# Antibody Fv design against a bacterial endonuclease

Target, a bacterial endonuclease: MYLYIVQSQKDFSFYIGTTERLMERLKEHNKGLSTFTRTKRPWILVYCEWYRSKTDCLKRERQLKKHKMGWRKIKERIKNSIMRG

Starting Fv, numbered sequentially along each chain: VH: EVQLVQSGAEVKKPGESLKISCKGSGYIDPYTLIGWVRQMPGKGLEWMGIILPSKNRVRYSPSFQGQVTISADKSISTAYLQWSSLKASDTAMYYCARTHLIDDNDNFWGQGTLVTVSS VL: DIQMTQSPSSLSASVGDRVTITCRASQSVRFEFNWYQQKPGKAPKLLIYAADDLKSGVPSRFSGSGSGTDFTLTISSLQPEDFATYYCQQYLDAPYTFGQGTKVEVK

This is the structural model for those sequences.
Amino acid sequence: MYLYIVQSQKDFSFYIGTTERLMERLKEHNKGLSTFTRTKRPWILVYCEWYRSKTDCLKRERQLKKHKMGWRKIKERIKNSIMRG
Amino acid sequence: EVQLVQSGAEVKKPGESLKISCKGSGYIDPYTLIGWVRQMPGKGLEWMGIILPSKNRVRYSPSFQGQVTISADKSISTAYLQWSSLKASDTAMYYCARTHLIDDNDNFWGQGTLVTVSS
Amino acid sequence: DIQMTQSPSSLSASVGDRVTITCRASQSVRFEFNWYQQKPGKAPKLLIYAADDLKSGVPSRFSGSGSGTDFTLTISSLQPEDFATYYCQQYLDAPYTFGQGTKVEVK
Repeated sequence: MYLYIVQSQKDFSFYIGTTERLMERLKEHNKGLSTFTRTKRPWILVYCEWYRSKTDCLKRERQLKKHKMGWRKIKERIKNSIMRG
Repeated sequence: EVQLVQSGAEVKKPGESLKISCKGSGYIDPYTLIGWVRQMPGKGLEWMGIILPSKNRVRYSPSFQGQVTISADKSISTAYLQWSSLKASDTAMYYCARTHLIDDNDNFWGQGTLVTVSS
Repeated sequence: DIQMTQSPSSLSASVGDRVTITCRASQSVRFEFNWYQQKPGKAPKLLIYAADDLKSGVPSRFSGSGSGTDFTLTISSLQPEDFATYYCQQYLDAPYTFGQGTKVEVK
């Protein structure tokens, strides 16, 4: 199971999600099939983590959404991927 | 010390155009953002919009979309706020603010540009 | 758009008082949240970023707390230079809206 982070190419915003099907999920976001992400298309993948355990992946997603240090550390680590095509 | 130096105060008549500037000192990295904030006399802060100069990406508040143009010239570390036709209701203090996509502590404001529009 | 509502709009306080200002976002902004101080005739100054991190050079009597939708700025012992207007701002999603402000006045 993948935890993934996409960045809007229309503005500066990020979206954090989880999926079993990373490439298909990215196509869904860019086809406007999710109301939350539709207005900020296109989206590009800037980060992902793969977890063998679905439970571990969901815990990681909650950590990134609830604890500022986790997200801040990722942003610094991937800063060369942010705002690139 | 990071400094943002804004252009001087402006006294204008309705219908005139205006372009005010915000020049940063020192290095401006690719993640630096420049925002514009309006403060009408005696009123609060209103976020107008923001530019990422490295990618020339601009985001406007809906309240200001189509009312102003935000631009930048990264070669001289300068951002601009521009009106094609000023109104008396544009009378306000205008601040630029530097922020950063990665480092939230990177936050600095210009001294403000007072724009007065009257007949 | 994410609406930011401050409370109170104004308050009167004396030097040495503990002052508490609150801000509510209309939807979760996680930790992407700032507090600013503005004195008359001056540009706003960042006090707190990321909900509870103190900006470099800001006195430790200022502290922030909260996450999601409910945020608090606390001044533990008000000083003469702290009489000012305070603004919250979210920076999760544009437009990066401000609260309406809280004016802290001398009693």

All structures and binding effects here are computed, not measured.

## 1. VH D103Y + VL D93E

The VH D103Y + VL D93E mutant is predicted to bind more strongly than the starting Fv and becomes the reference. In CDR-H3, VH D103 has no stable contact, whereas tyrosine packs against target E76, and neighboring VH D104 gains a salt bridge to target K75. In CDR-L3, the longer glutamate keeps the salt bridge to target K40 without aspartate's close approach to the like-charged target D11. Either mutation could account for the gain.

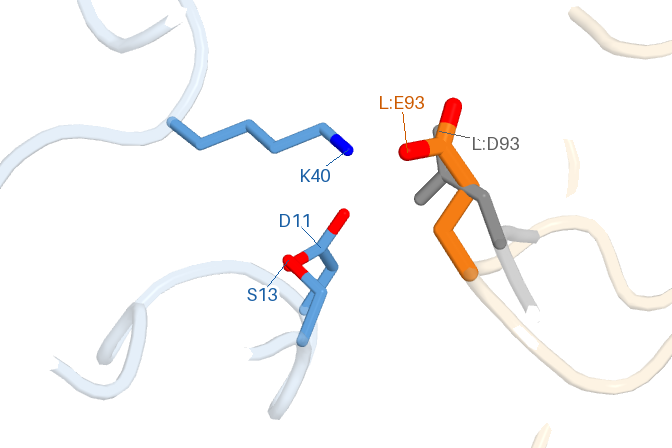
VL D93E near target D11, S13 and K40, with the old side chain gray, the new one orange and target residues blue. These views use one predicted model apiece and draw its polar contacts as dashes; the text follows the consensus of the predictions, so the two can differ.

## 2. VH R59K + VL R30Y

For VH R59K + VL R30Y, the predicted result is a loss relative to the reference. In CDR-H2, VH R59 hydrogen-bonds to the backbone of target Q9 and K10 and packs on K10 and D11. Lysine gives this up and leaves a positive charge near target K10. VL residue 30 touches target K65 either way, so the lysine is the likelier cause, though it is not tested alone.

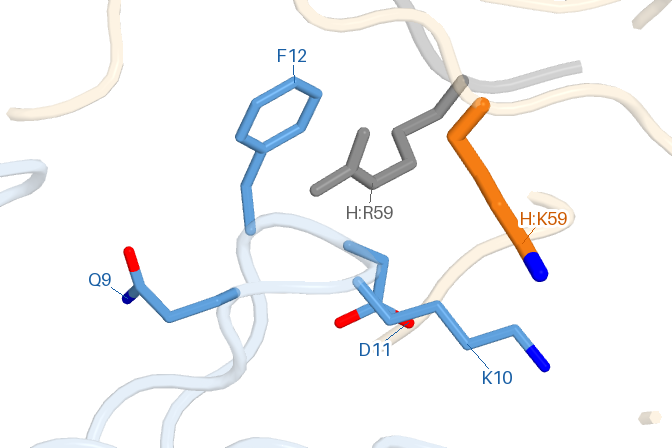
VH R59K with target Q9, K10, D11 and F12.

## 3. VH R59Y

VH R59Y binds far more tightly than the reference in the prediction, and replaces it. Tyrosine trades arginine's backbone hydrogen bonds for packing across target K10, D11 and K40. Backbone hydrogen bonds also appear from VL A94 to target D11 and K40, and from VH I102 to target K75. A neutral ring probably suits this site because it can lie against the lysines' aliphatic stems without repelling their charges.

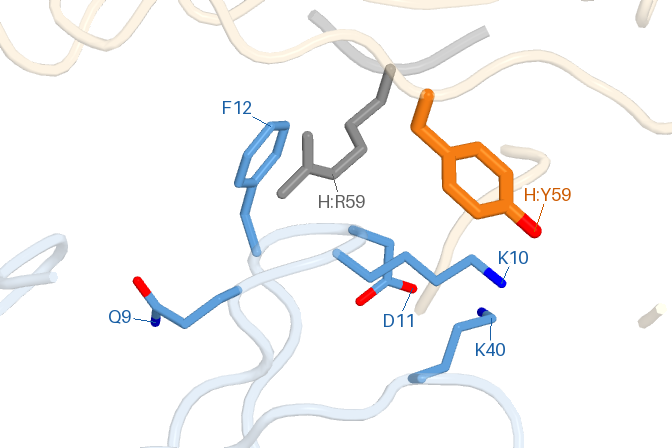
VH R59Y with target Q9, K10, D11, F12 and K40.

## 4. VL A94N

With VL A94N, predicted affinity is about level with the reference, so alanine stays. VL A94 packs on target D11 and uses its main chain to hydrogen-bond with D11 and K40. Asparagine keeps the K40 bond and reaches the D11 backbone with its side chain. Small gains and losses elsewhere appear to cancel.

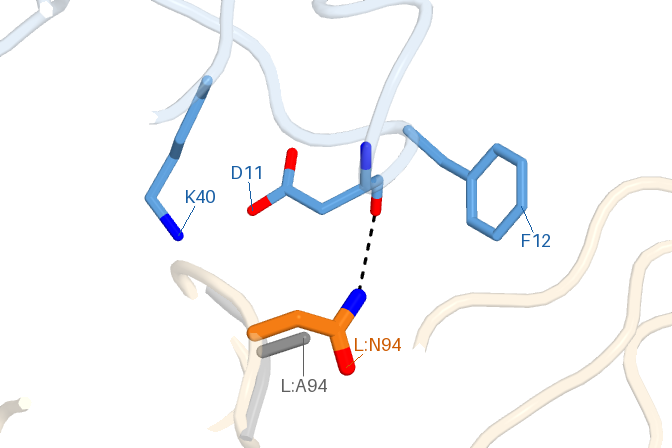
VL A94N with target D11, F12 and K40.

## 5. VL D52V

The model estimates that VL D52V diminishes binding, and the reference stands. In CDR-L2, aspartate forms a salt bridge with target K68. Valine only packs against that lysine, and the backbone hydrogen bond from VL A50 to it disappears too. Hydrophobic contact seems a poor substitute for charge pairing here.

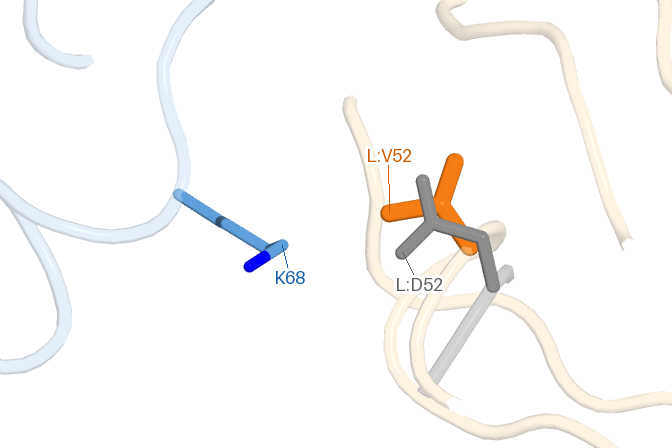
VL D52V beside target K68.

## 6. VH Y31G

The VH Y31G mutant is predicted to bind about as strongly as the reference and is not adopted. In CDR-H1, tyrosine packs on target K79 and hydrogen-bonds to its backbone, while glycine merely grazes target M83. New contacts, from VH L101 to target I82 and VL Y96 to target D11, may compensate. The ring appears dispensable despite its contacts.

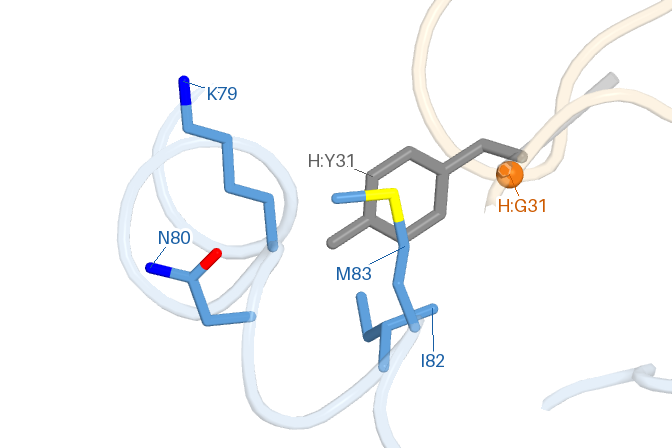
VH Y31G with target K79, N80, I82 and M83.

## 7. VH I102D + VL A94Y

For VH I102D + VL A94Y, the prediction is a large loss, and the reference is kept. In the reference, VH I102 lies against target K75, E76, K79 and I82, and VL A94 sits against target D11. The mutant cannot be placed reliably, so its contacts are unknown. A carboxylate near target E76 and I82 could be costly, as could a bulky ring replacing alanine, but both explanations are conjecture.

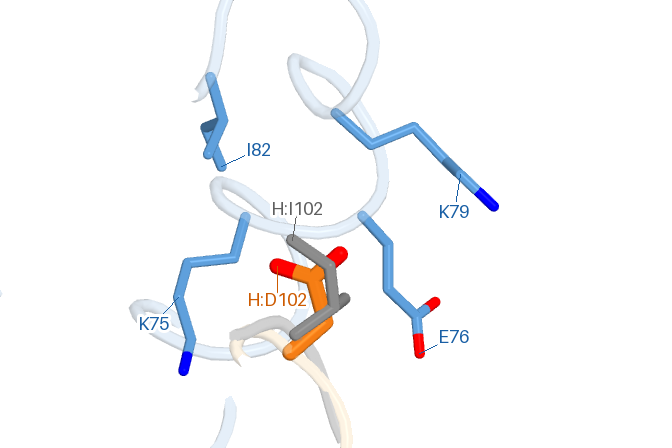
VH I102D, overlaid on the reference pose, with target K75, E76, K79 and I82.

## 8. VH L33Y + VL E32M

VH L33Y + VL E32M is expected to bind far less tightly than the reference and is set aside. VH residue 33 still packs on target F12, but VH L101 moves from F12 to target F14 and I82, perhaps displaced by the larger ring. In CDR-L1, methionine replaces the hydrogen bond from VL E32 to target W71 with packing. Crowding or the lost bond could be responsible, though neither clearly explains so large a drop.

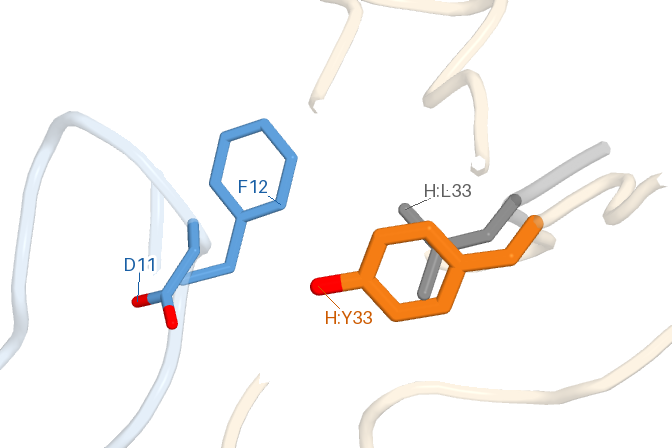
VH L33Y with target D11 and F12.

## 9. VH L52V

With VH L52V, predicted affinity is essentially unchanged, and leucine stays. Both side chains pack on target F12 and M83, although VH L33 loses touch with F12 in the mutant. A smaller aliphatic residue seems sufficient to cover this hydrophobic patch.

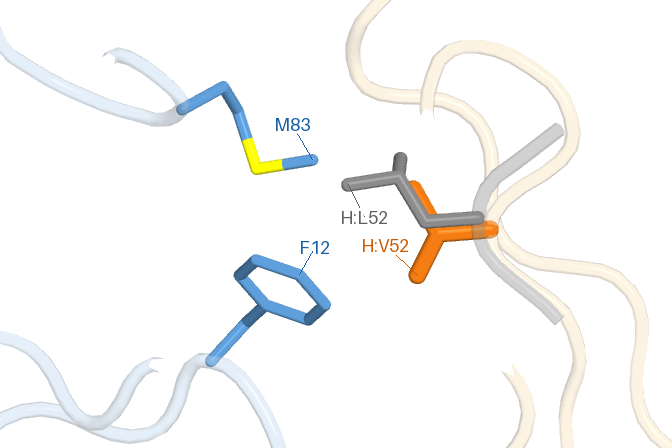
VH L52V with target F12 and M83.

## 10. VH Y59R + VL A94Y

The model estimates that VH Y59R + VL A94Y sharply diminishes binding, so the reference holds. Arginine recovers its hydrogen bonds to the target Q9 and K10 backbone but loses packing on D11 and K40. VL Y94 packs on target D11 and F12 without alanine's backbone hydrogen bonds. Undoing the large gain of mutant 3 could explain this alone, leaving the cost of VL Y94 uncertain.

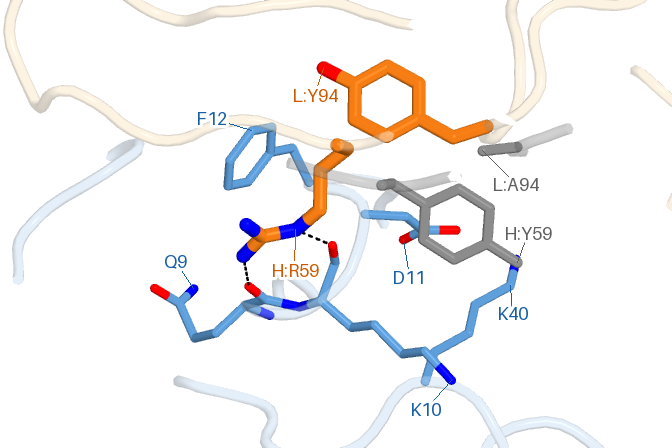
VH Y59R and VL A94Y with target Q9, K10, D11, F12 and K40.

## 11. VH Y31W + VH V58T + VH I102L + VL Y96R

The VH Y31W + VH V58T + VH I102L + VL Y96R mutant is predicted to bind more strongly and becomes the reference. Tryptophan keeps the target K79 contacts and extends to I82. Leucine retains packing on target K75 and K79 and the backbone bond to K75, but leaves E76 and I82. VH T58 only brushes target K10, and VL R96 has no stable contact.

Nearby, VH Y103 now hydrogen-bonds to target E76, and VH D104 adds a salt bridge to target R72. A better-seated CDR-H3 may underlie the gain, but no single mutation can be credited.

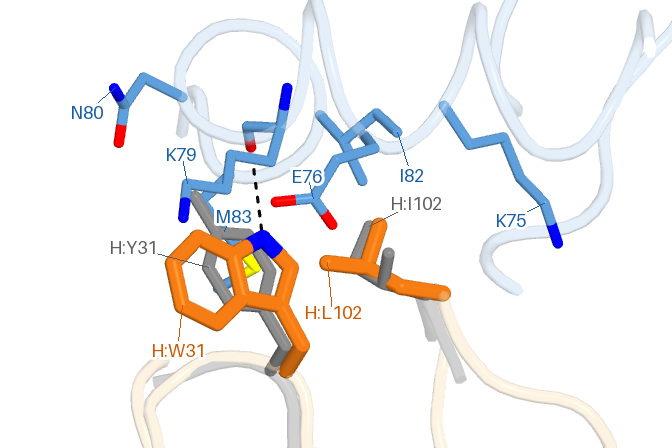
VH I102L and VH Y31W with target K75, E76, K79, N80, I82 and M83.

## 12. VH W31Y

For VH W31Y, the predicted result is parity, and tryptophan stays. Tyrosine makes the same contacts with target K79 and touches R84 instead of I82, while the salt bridge from VH D104 to target R72 drops out. This suggests that neither tryptophan nor that bridge is essential to the preceding gain.

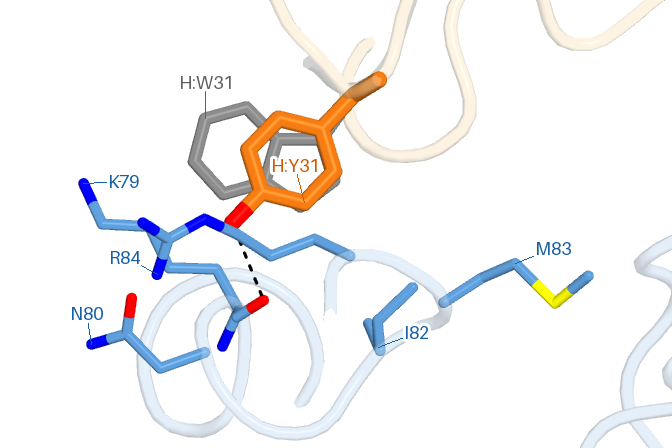
VH W31Y with target K79, N80, I82, M83 and R84.

## 13. VH L33M

VH L33M is expected to bind about as tightly as the reference, which is retained. Methionine makes only glancing contact with target F12, where leucine packs, and VH K55 gains a hydrogen bond to the target R84 backbone. Close packing from this position seems optional.

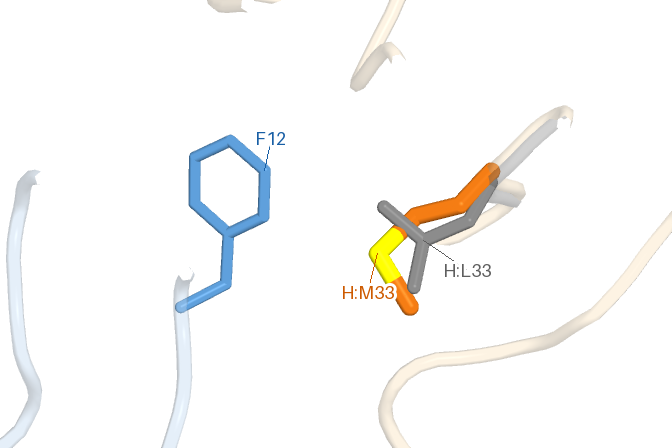
VH L33M beside target F12.

## 14. VH P30T + VH W31Y + VH Y59R + VL R30E

With VH P30T + VH W31Y + VH Y59R + VL R30E, predicted affinity falls steeply, and the reference stands. VH R59 puts a positive charge beside target K10 and loses K40, as does the VL A94 backbone. VL E30 nearly loses contact with target K65 despite their opposite charges, and VH T30 just grazes target M83. Since VH W31Y is neutral alone and keeps its hold on target K79, the arginine is the leading suspect.

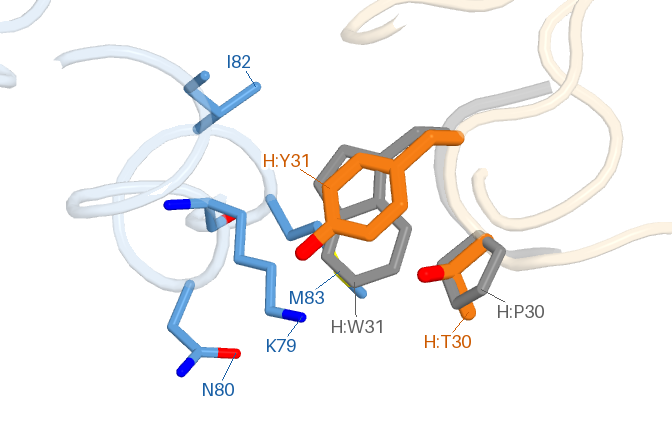
VH W31Y and VH P30T with target K79, N80, I82 and M83.

## 15. VH Y59R + VH L101I + VL D52N + VL E93S

The model estimates that VH Y59R + VH L101I + VL D52N + VL E93S greatly diminishes binding, and the mutant is dropped. VH R59 again crowds the charge of target K10. VL N52 and VL S93 reduce the salt bridges with target K68 and K40, respectively, to hydrogen bonds. VH I101 packs on target F12 and F14 but loses the backbone bond to K75. Poorer charge matching probably contributes, though the effects cannot be separated.

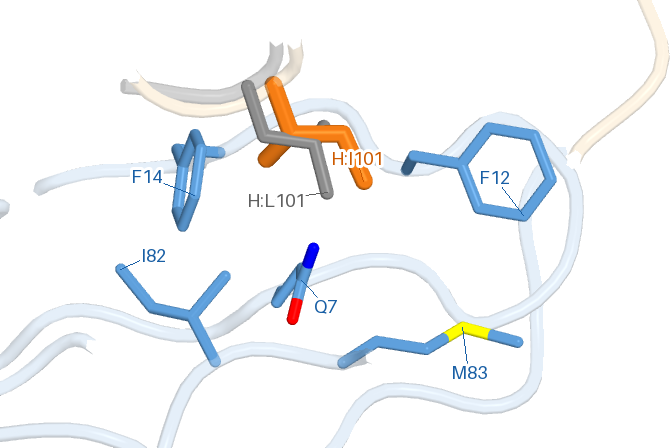
VH L101I with target Q7, F12, F14, I82 and M83.

## 16. VH L52G + VH R57K + VH L101Y + VH Y103A

The VH L52G + VH R57K + VH L101Y + VH Y103A mutant is predicted to bind less strongly than the reference, which remains. Glycine gives up packing on target F12 and M83, and alanine removes the hydrogen bond to target E76. VH K57 touches target F12 as arginine does. VH Y101 adds packing on target F12 and I82 and hydrogen bonds to the M83 and G85 backbone. These additions may be too little to offset the two truncations.

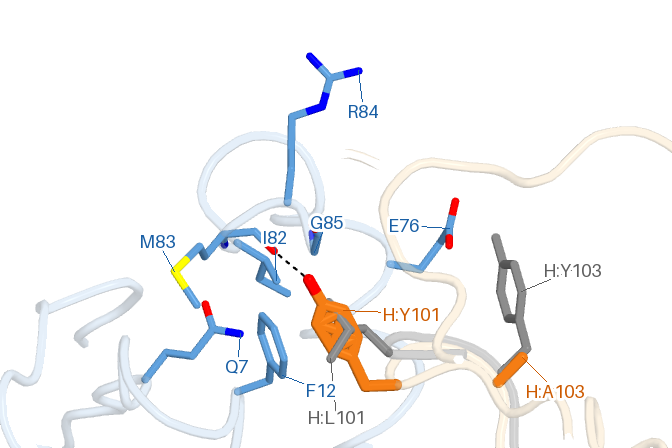
VH L101Y and VH Y103A with target Q7, F12, E76, I82, M83, R84 and G85.

## 17. VH W31Y + VH Y59R + VH Y103D + VL E93D

For VH W31Y + VH Y59R + VH Y103D + VL E93D, the prediction is a large loss, and the reference is kept. All four restore starting residues. VH Y31 still holds target K79, but VH D103 loses target E76. Like charges meet again, VH R59 with target K10 and VL D93 with target D11. The drop is consistent with undoing mutants 1 and 3.

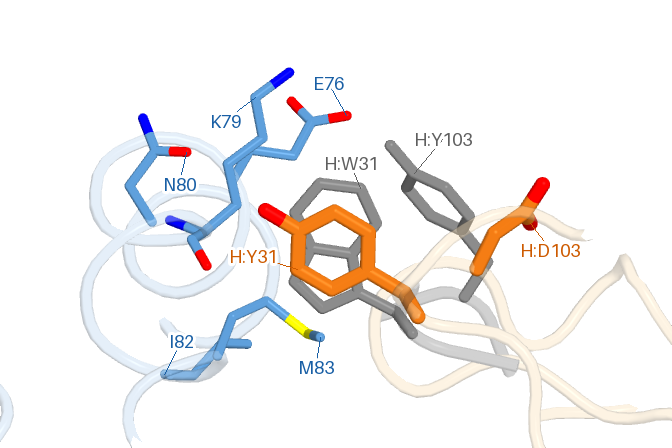
VH W31Y and VH Y103D with target E76, K79, N80, I82 and M83.

## Final design and what the target wants

The best design is mutant 11, which carries VH Y31W + V58T + R59Y + I102L + D103Y and VL D93E + Y96R. It is predicted to bind far more strongly than the starting Fv, with a confidently modelled interface.

Final sequence: VH: EVQLVQSGAEVKKPGESLKISCKGSGYIDPWTLIGWVRQMPGKGLEWMGIILPSKNRTYYSPSFQGQVTISADKSISTAYLQWSSLKASDTAMYYCARTHLLYDNDNFWGQGTLVTVSS VL: DIQMTQSPSSLSASVGDRVTITCRASQSVRFEFNWYQQKPGKAPKLLIYAADDLKSGVPSRFSGSGSGTDFTLTISSLQPEDFATYYCQQYLEAPRTFGQGTKVEVK

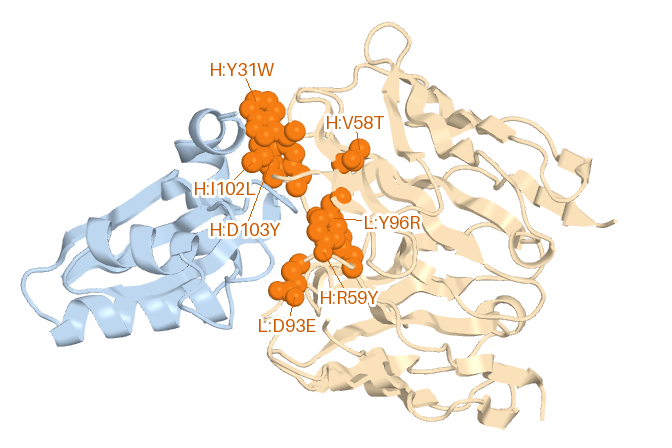
The final complex, with the target pale blue, the Fv pale orange and side chains that differ from the start as orange spheres.

The predictions most clearly favor tyrosine at VH 59, against target K10, D11 and K40, and aspartate at VL 52, paired with target K68. Both are supported by single mutations.

With less direct evidence, they favor acidic partners for other basic target residues: VL E93 for K40, VL D53 for K68 and R72, and VH D104 for R72 and K75. They also favor an aliphatic residue at VH 102 along target K75 and K79, tyrosine at VH 103 by target E76, and VL E32 by target W71.

Target F12 and M83 appear to want modest hydrophobic cover, with leucine or valine at VH 52 and leucine or methionine at VH 33. VH 31 is permissive, and VL 94 accepts alanine or asparagine.

Above all, the predictions argue against positive charge at VH 59 and against losing the VL 52 carboxylate. Tyrosine at VH 33 or VL 94, aspartate at VH 102 and truncation of VH 52 or 103 also warrant caution, although each is tested only alongside other mutations.